Engineer: The site on this Dabb family protein from Candidatus Egerieicola spans helices, strands and loops, mixing greasy side chains with amides and charges of both signs. How does a nanobody cover the greasy parts without leaving polar groups buried and unpaired?

The target sequence is: MVQHFLLWRFTDEIRAGDTAPYLEQIADSVATLSQIPQVLSAGIRPLLPGGEWDFLFCVTVQDITQIPVYQNHPLHQAHQKRCQDWLVKRTAFDVQVLDNE

The starting nanobody is: QVQLQESGGGLVQAGESLRLSCAASGGTFSLSLMGWFRQAPGKEREFVASISVSSGRSYAMDFVKGRFTISRDNSKNTLYLQMNSLKPEDTAVYYCAAYGSYDYDDDNDYSIYWGQGTQVTVSS

Predicted structure:
């Protein structure tokens, strides 16, 4: 299995206030990605304050060849449109899930 | 700095076959995944199939499964799409795509390298 991770940062306006309502809306939006057959799991984890990043996104797929299926699915595009105006930067990385996990 | 050049498109009759090729050049050592997309007139671009550069495992969407086969020749750095039992619905510009290991570093969701496209037209 492969996990696709993104770290995300909110706009300065959102960071200056209460981020909880945005995190809730993003978590709800991310939950819709589980309707994509190739998505084994998807979720977010808020980061502790004080750093450059605000939350971690994770999607799990069976194999790296399925990342384009997820990324080009209409549900993924809809999720991006719901959230894109709240976010200003990201960084991404892929990991192999080890057998003893 | 990856450059992709597609070839092999054309006009064919329904039920016939075509083989598309995509020659990759430039900084290809960082590529993890290659694939084919298509865009029909008046529609959004859609994913067709992908292949892992390292393992050779492949995936194809259900609408082409059993008819299209993606493959790669490692010695020539060339991606192929064998398209059998073509239907008028397969008419589109077909694009080769290559994914780098850091496609999502700084900006949007996409640091995907694209070819210029090759037209496939299937008449009934």
């Amino acid at each position: 299995m492969v996990q696709h991770f993104l770290l995300w940062r909110f706009t300065d306006e959102i960071r200056a206030g209460d981020t909880a309502p945005y995190l809730e809306q993003i978590a709800d939006s991310v939950a819709t990605l589980s309707q994509i057959p190739q998505v084994l799991s998807a979720g977010i984890r808020p980061l502790l304050p004080g750093g450059e990043w605000d939350f971690l996104f994770c999607v799990t797929v069976q194999d790296i060849t399925q990342i384009p299926v997820y990324q080009n699915h209409p549900l993924h595009q809809a999720h991006q449109k719901r959230c894109q105006d709240w976010l200003v930067k990201r960084t991404a990385f892929d990991v192999q899930v080890l057998d003893n996990e | 700095q990856v450059q992709l050049q597609e070839s092999g498109g054309g006009l064919v009759q329904a039920g016939e076959s075509l083989r598309l090729s995509c020659a990759a050049s430039g900084g290809t050592f960082s590529l993890s995944l290659m694939g084919w997309f298509r865009q029909a007139p008046g529609k959004e671009r859609e994913f067709v199939a992908s292949i892992s550069v390292s393992s050779g495992r492949s995936y194809a969407m259900d609408f082409v499964k059993g008819r299209f086969t993606i493959s790669r020749d490692n010695s020539k750095n060339t991606l192929y799409l064998q398209m059998n039992s073509l239907k008028p619905e397969d008419t589109a510009v077909y694009y080769c795509a290559a994914y780098g290991s850091y496609d999502y570093d700084d900006d949007n969701d996409y640091s995907i390298y694209w070819g210029q496209g090759t037209q496939v037209t299937v008449s009934s």

Analyst: That depends on the position. Every structure and binding change here is a computed prediction, not an observation. Numbering runs sequentially along each chain, without an antibody scheme. Each candidate is compared with the parent sequence, the best design up to that point.

Engineer: Y to V at position 104, in CDR3: keep or toss?

Analyst: Toss; predicted binding worsens. The binder's Y104 lies against target R90, on a strand, while the valine candidate has no reliable pose. A short, branched side chain probably cannot supply the ring's reach and flat surface.

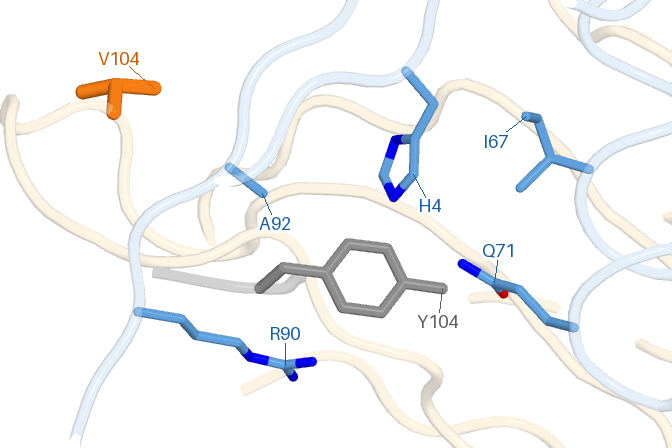
Y to V at position 104 near target H4, R90 and A92, with the old side chain gray, the new one orange and target residues blue. These views use one predicted model apiece and draw its polar contacts as dashes; a bond that most other predictions lack is treated as absent in the text.

Engineer: Is Y to D at position 59, Y to L at 99 and D to Y at 105 a downgrade?

Analyst: Yes, a large predicted downgrade, with no dependable pose. In the parent, CDR2's Y59 hydrogen-bonds to target Q38 and covers T65, Q66 and V69. In CDR3, Y99 rests on target P68, and D105 has no steady partner. Losing ring packing may matter, but the replacements cannot be separated.

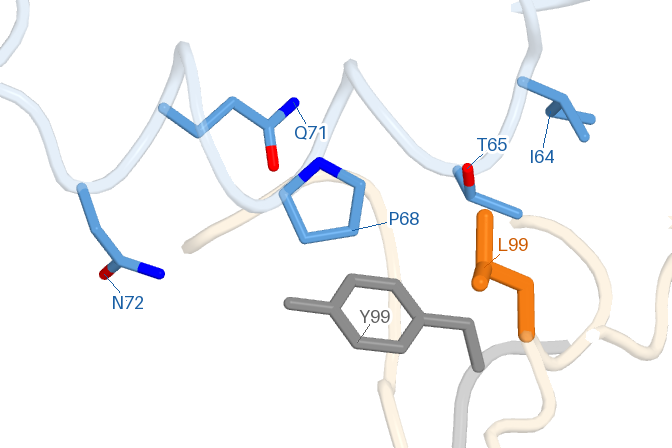
Y to L at position 99, near target I64, P68 and Q71.

Engineer: How would you categorise Y to L at position 59 alone?

Analyst: Strongly affinity-reducing, as modelled, and the pose is again uncertain. Leucine is hydrophobic but cannot hydrogen-bond to target Q38. The site seems to suit tyrosine's combination of a broad ring against the helix and a polar tip.

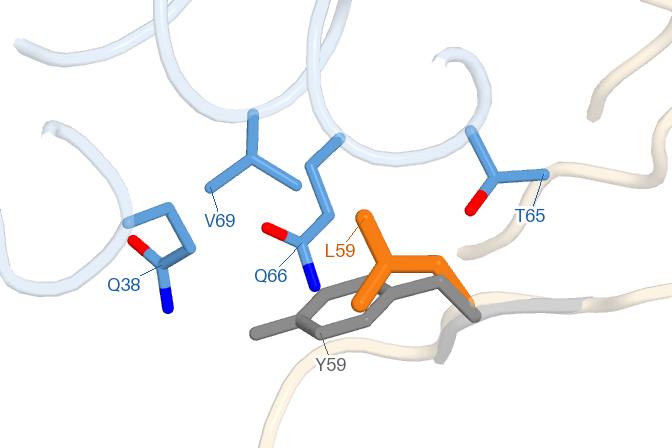
Y to L at position 59, near target Q38, T65, Q66 and V69.

Engineer: Does N to G at position 108 push affinity up or down?

Analyst: Up, in the prediction, so this becomes the parent sequence. This CDR3 residue's backbone hydrogen bond moves from target R90 to H4. The binder's D109 gives up its salt bridge with R90 and settles against target Q71. Glycine's flexibility plausibly lets the loop sit differently.

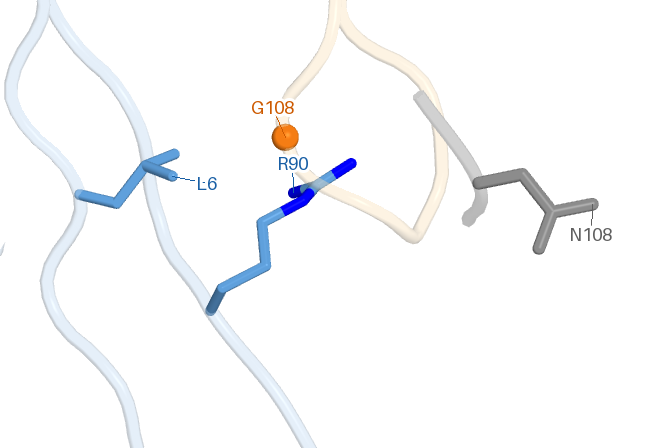
N to G at position 108, near target L6 and R90.

Engineer: What is your estimate for D to Y at position 107?

Analyst: It strengthens binding, by this estimate, and is carried forward alongside G108. In this parent, CDR3's D107 only grazes target L6, W8, Q80 and R90. Tyrosine packs against Q80, so a ring may offer useful surface where the carboxylate is poorly engaged.

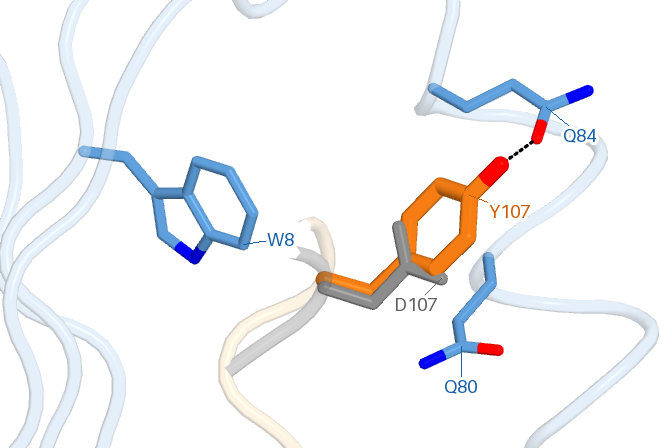
D to Y at position 107, near target W8, Q80 and Q84.

Engineer: Does Y to R at position 104 make the binder less effective?

Analyst: Yes, it is predicted to be less effective, so the parent stays. Y104 now packs on target H4 and A92 and hydrogen-bonds to D94; arginine instead bonds to A92's backbone. The binder's D105 and D109 gain salt bridges to target R90, but Y107 loses its packing on Q80. Apparently the new charge pairs do not repay the lost ring contacts.

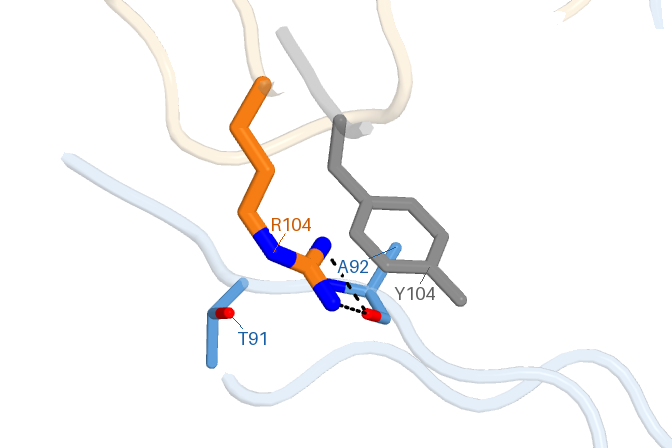
Y to R at position 104, near target T91 and A92.

Engineer: Keep or toss Y to E at position 110?

Analyst: Toss; computed binding falls sharply. CDR3's Y110 nestles against target H4, I64, I67 and D94, hydrogen-bonding to D94 and, through its backbone, to Q71. Glutamate merely brushes R90, and the whole pose shifts. A carboxylate probably fits badly among isoleucines and beside another acid.

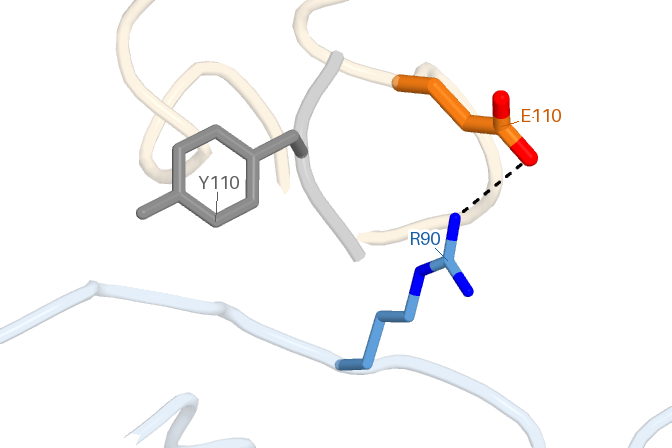
Y to E at position 110, near target R90.

Engineer: Should R to K at position 57, D to Q at 103 and Y to R at 104 count as a downgrade?

Analyst: Yes, a severe one in the model. In CDR2, lysine touches target D63 without arginine's salt bridge. In CDR3, Q103 gains hydrogen bonds to target T91 and A92's backbone, but R104 hardly reaches the target. Arginine there is already unfavorable alone; the other replacements' shares are unknown.

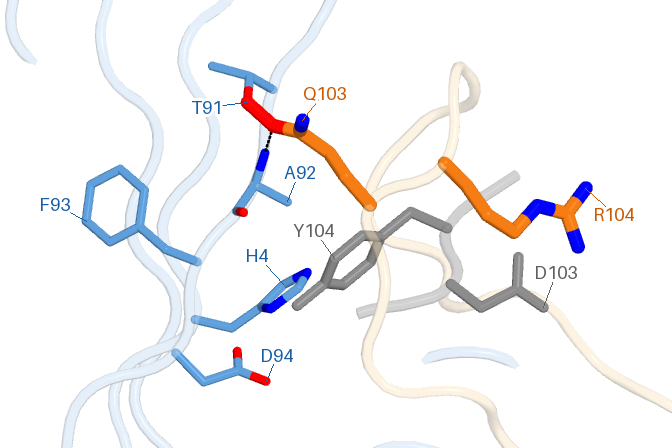
Y to R at position 104 and D to Q at 103, near target H4, T91, A92 and D94.

Engineer: Categorise Y to G at position 102, D to Q at 103 and Y to E at 110.

Analyst: Predicted to be heavily affinity-reducing. CDR3 positions 102 and 103 go from no steady contact to faint contact around target A92. E110 again loses tyrosine's contacts, the pose moves, and the binder's R57 parts from target D63. This resembles the E110 result alone, with no rescue from the other replacements.

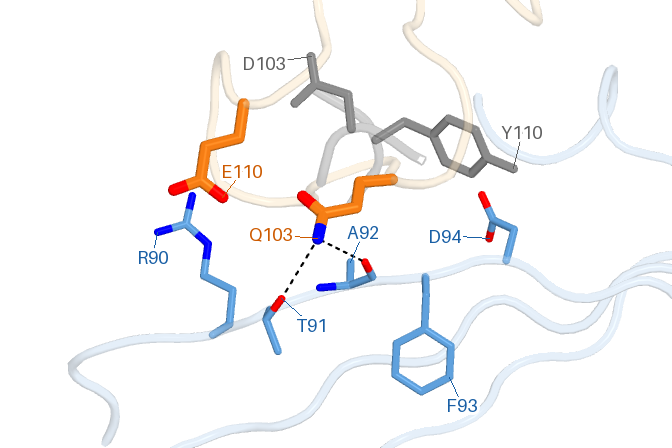
Y to E at position 110 and D to Q at 103, near target R90, A92 and D94.

Engineer: Which way does Y to V at position 110 move affinity?

Analyst: Down, by prediction, though less steeply than glutamate. Valine preserves the backbone bond to target Q71 but loses the ring's packing and the bond to D94. An uncharged side chain seems easier to accommodate, yet this one is probably too small.

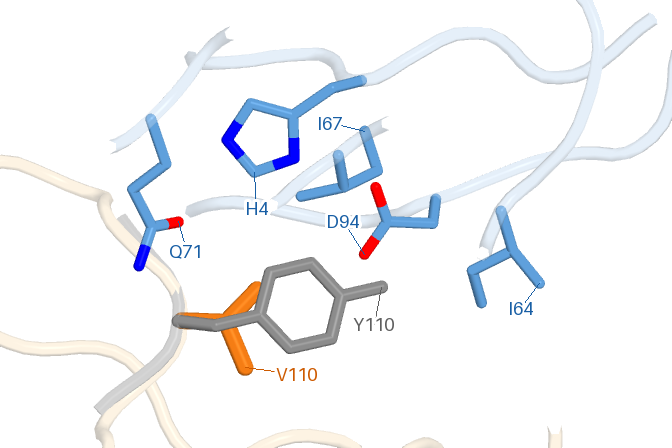
Y to V at position 110, near target H4, I64, Q71 and D94.

Engineer: Does Y to F at position 104 strengthen, weaken or preserve binding?

Analyst: It roughly preserves it, by this estimate, and the parent keeps tyrosine. Phenylalanine still packs on target H4 and A92, losing the bond to D94 and gaining a backbone bond to R90. Together with the valine and arginine results, this suggests the ring matters more than the hydroxyl.

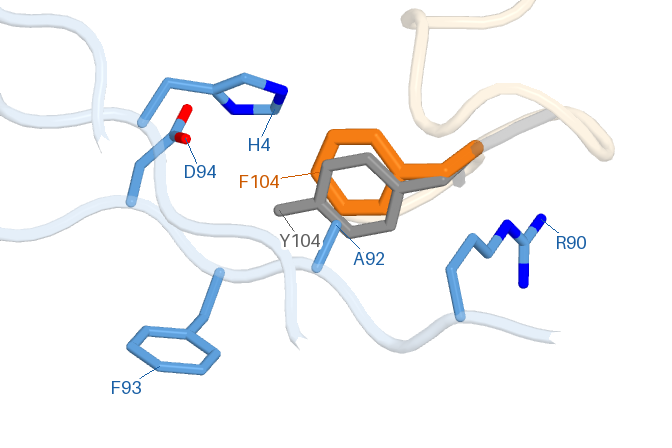
Y to F at position 104, near target H4, R90, A92 and D94.

Engineer: Is the binder less effective with L to I at position 33, D to E at 106 and G to P at 108?

Analyst: Yes, predicted to be far less effective, with no trustworthy pose. In the parent, CDR1's L33 meets target I64, T65 and P68, while the CDR3 backbone at D106 and G108 bonds to target R90 and H4, respectively. Proline restricts the loop and lacks a backbone NH, making it a suspect, though nothing isolates it.

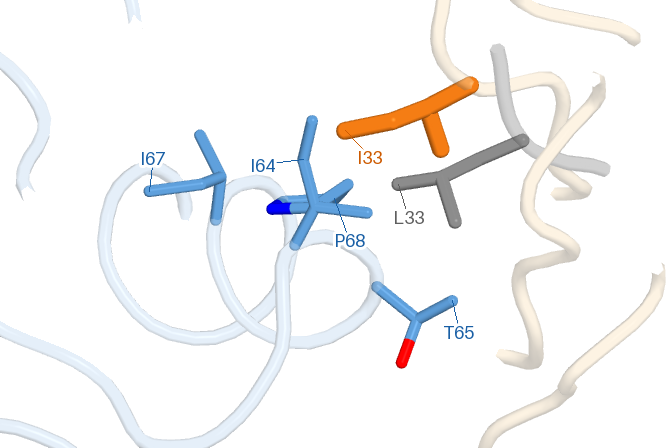
L to I at position 33, near target I64, T65 and P68.

Engineer: D to L at position 109: keep or toss?

Analyst: Toss; expected binding is much worse. CDR3's D109 lies against target Q71 and hydrogen-bonds to H76 and Q80. Leucine packs on Q71 and H76 but makes neither bond. These polar neighbors appear to need an acceptor, which a hydrocarbon of similar size cannot provide.

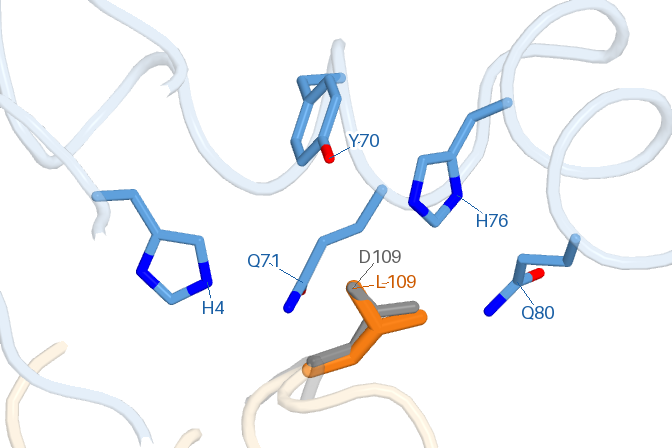
D to L at position 109, near target Q71, H76 and Q80.

Engineer: Would R to M at position 57, Y to V at 99 and I to L at 112 be a downgrade?

Analyst: Yes, a large computed downgrade. Methionine touches target D63 but cannot form a salt bridge, and V99 loses contact with target P68. CDR3 position 112 only skims target Q71 with either residue. Both losses could contribute, in unknown proportions.

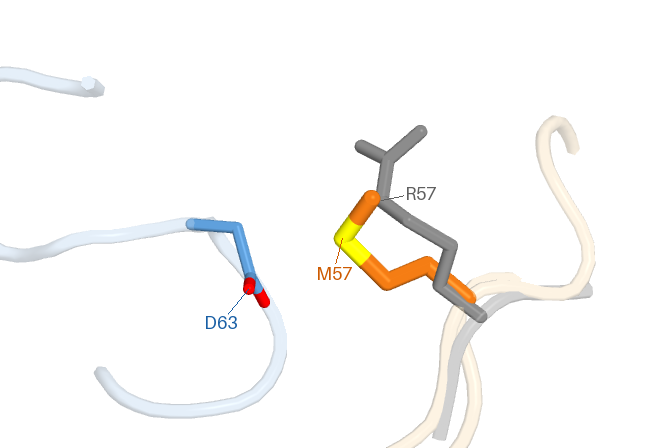
R to M at position 57, near target D63.

Engineer: Where do you class G to S at position 108, D to S at 109 and Y to F at 110?

Analyst: As strongly affinity-reducing in the model, which settles on no pose. Together they remove glycine's freedom, the carboxylate that bonds to target H76 and Q80, and the hydroxyl available to target D94. Any might matter, so this does not show how F110 would fare alone.

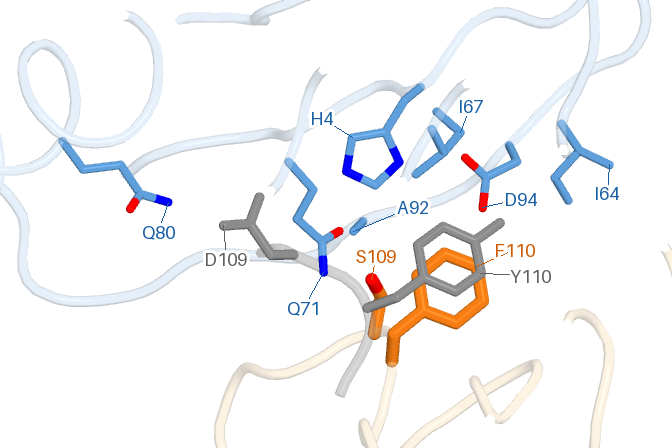
Y to F at position 110 and D to S at 109, near target H4, Q71, Q80 and D94.

Engineer: Does S to Y at position 50 raise or lower affinity?

Analyst: It lowers predicted affinity a great deal. CDR2's small S50 hydrogen-bonds to the backbone of target T65. The tyrosine candidate has no credible pose, so crowding against the helix is only a likely explanation.

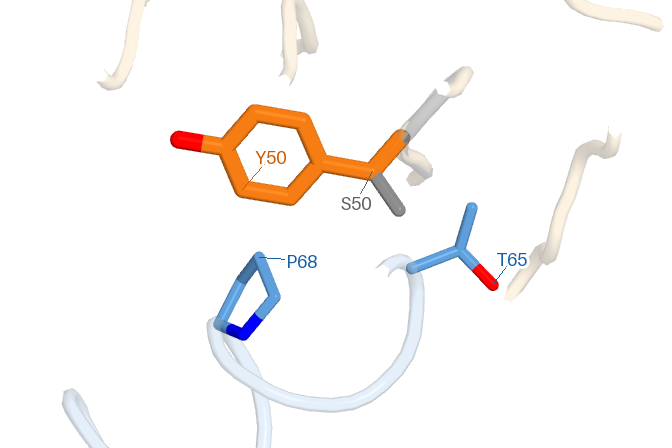
S to Y at position 50, near target T65 and P68.

Engineer: What do you expect from Y to R at position 99, Y to D at 107 and I to R at 112?

Analyst: Stronger binding, by this estimate, and all three enter the parent sequence. R99 trades target P68 for packing on I64 and a salt bridge with D94. R112 hydrogen-bonds to target Q71. The restored D107 gives up Q80 packing for a salt bridge and backbone bond to target R90, while the binder's G108 pairs backbone to backbone with target A92. Matching charges plausibly helps, though no replacement earns individual credit. The preference at 107 may depend on the surrounding loop.

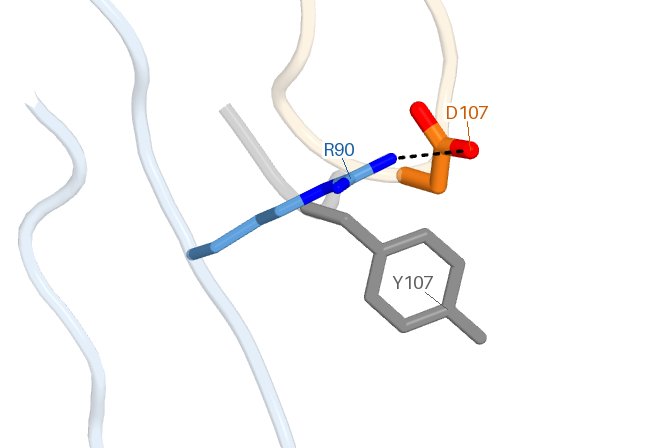
Y to D at position 107, near target R90.

Engineer: Do R to K at position 57, Y to G at 102 and Y to E at 110 leave the binder less effective?

Analyst: Yes, far less, as predicted, so the parent stands. K57 retains the salt bridge with target D63, and G102 makes only glancing contact. Y110, which in this parent covers target A92, F93 and D94 and bonds to D94's backbone, becomes a glutamate resting on Q71. The binder's Y59 also loses packing on target T65 and Q66. This fits the earlier E110 results without isolating the cause.

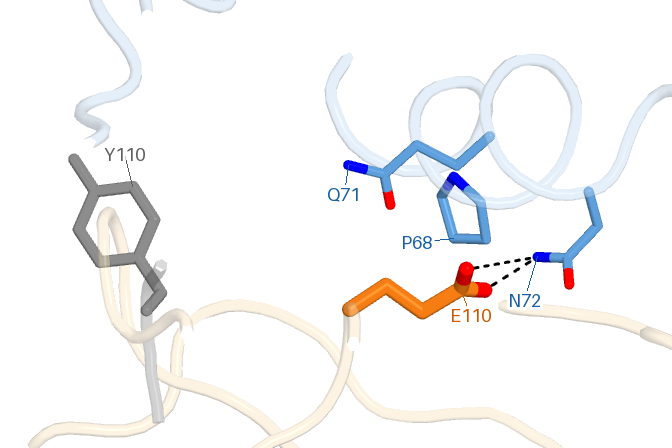
Y to E at position 110, near target P68, Q71 and N72.

Engineer: Which design is best overall?

Analyst: The one with R99, G108 and R112, and position 107 back at aspartate. It is predicted to bind far better than the start, with a confidently modelled interface.

Its sequence is: QVQLQESGGGLVQAGESLRLSCAASGGTFSLSLMGWFRQAPGKEREFVASISVSSGRSYAMDFVKGRFTISRDNSKNTLYLQMNSLKPEDTAVYYCAARGSYDYDDDGDYSRYWGQGTQVTVSS

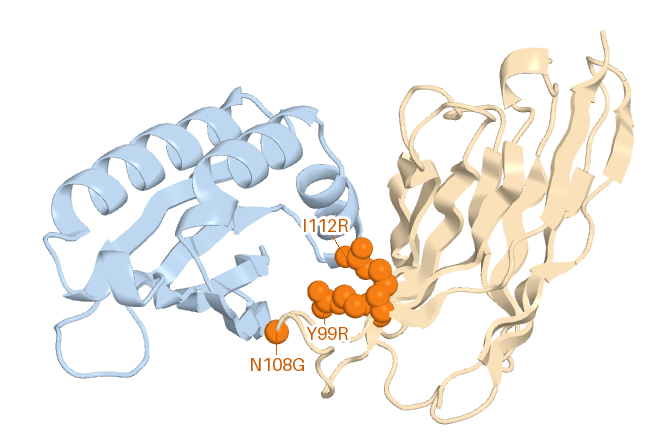
The final complex, with the target pale blue, the binder pale orange and side chains that differ from the start as orange spheres.

Engineer: What does this target want from a binder?

Analyst: Along the target's helical stretch from I64 to N72, the predictions favor a small serine at binder position 50 and tyrosine at 59, which also reaches target Q38. The binder's L33, F37, F47 and M61 supply further packing, and R57 pairs with target D63, though none of these is changed alone.

Against the target's strands, they favor an aromatic ring at binder position 104, tyrosine at 110 and flexible glycine at 108. The binder's D109 suits the polar patch around target Q71. As a set, the binder's R99, D107 and R112 complement target D94, R90 and Q71, respectively.

The predictions argue against bulk at 50, leucine at 59 or 109, valine or arginine at 104, and valine or especially glutamate at 110. They favor adding charge pairs while keeping the rings at 59, 104 and 110 in place.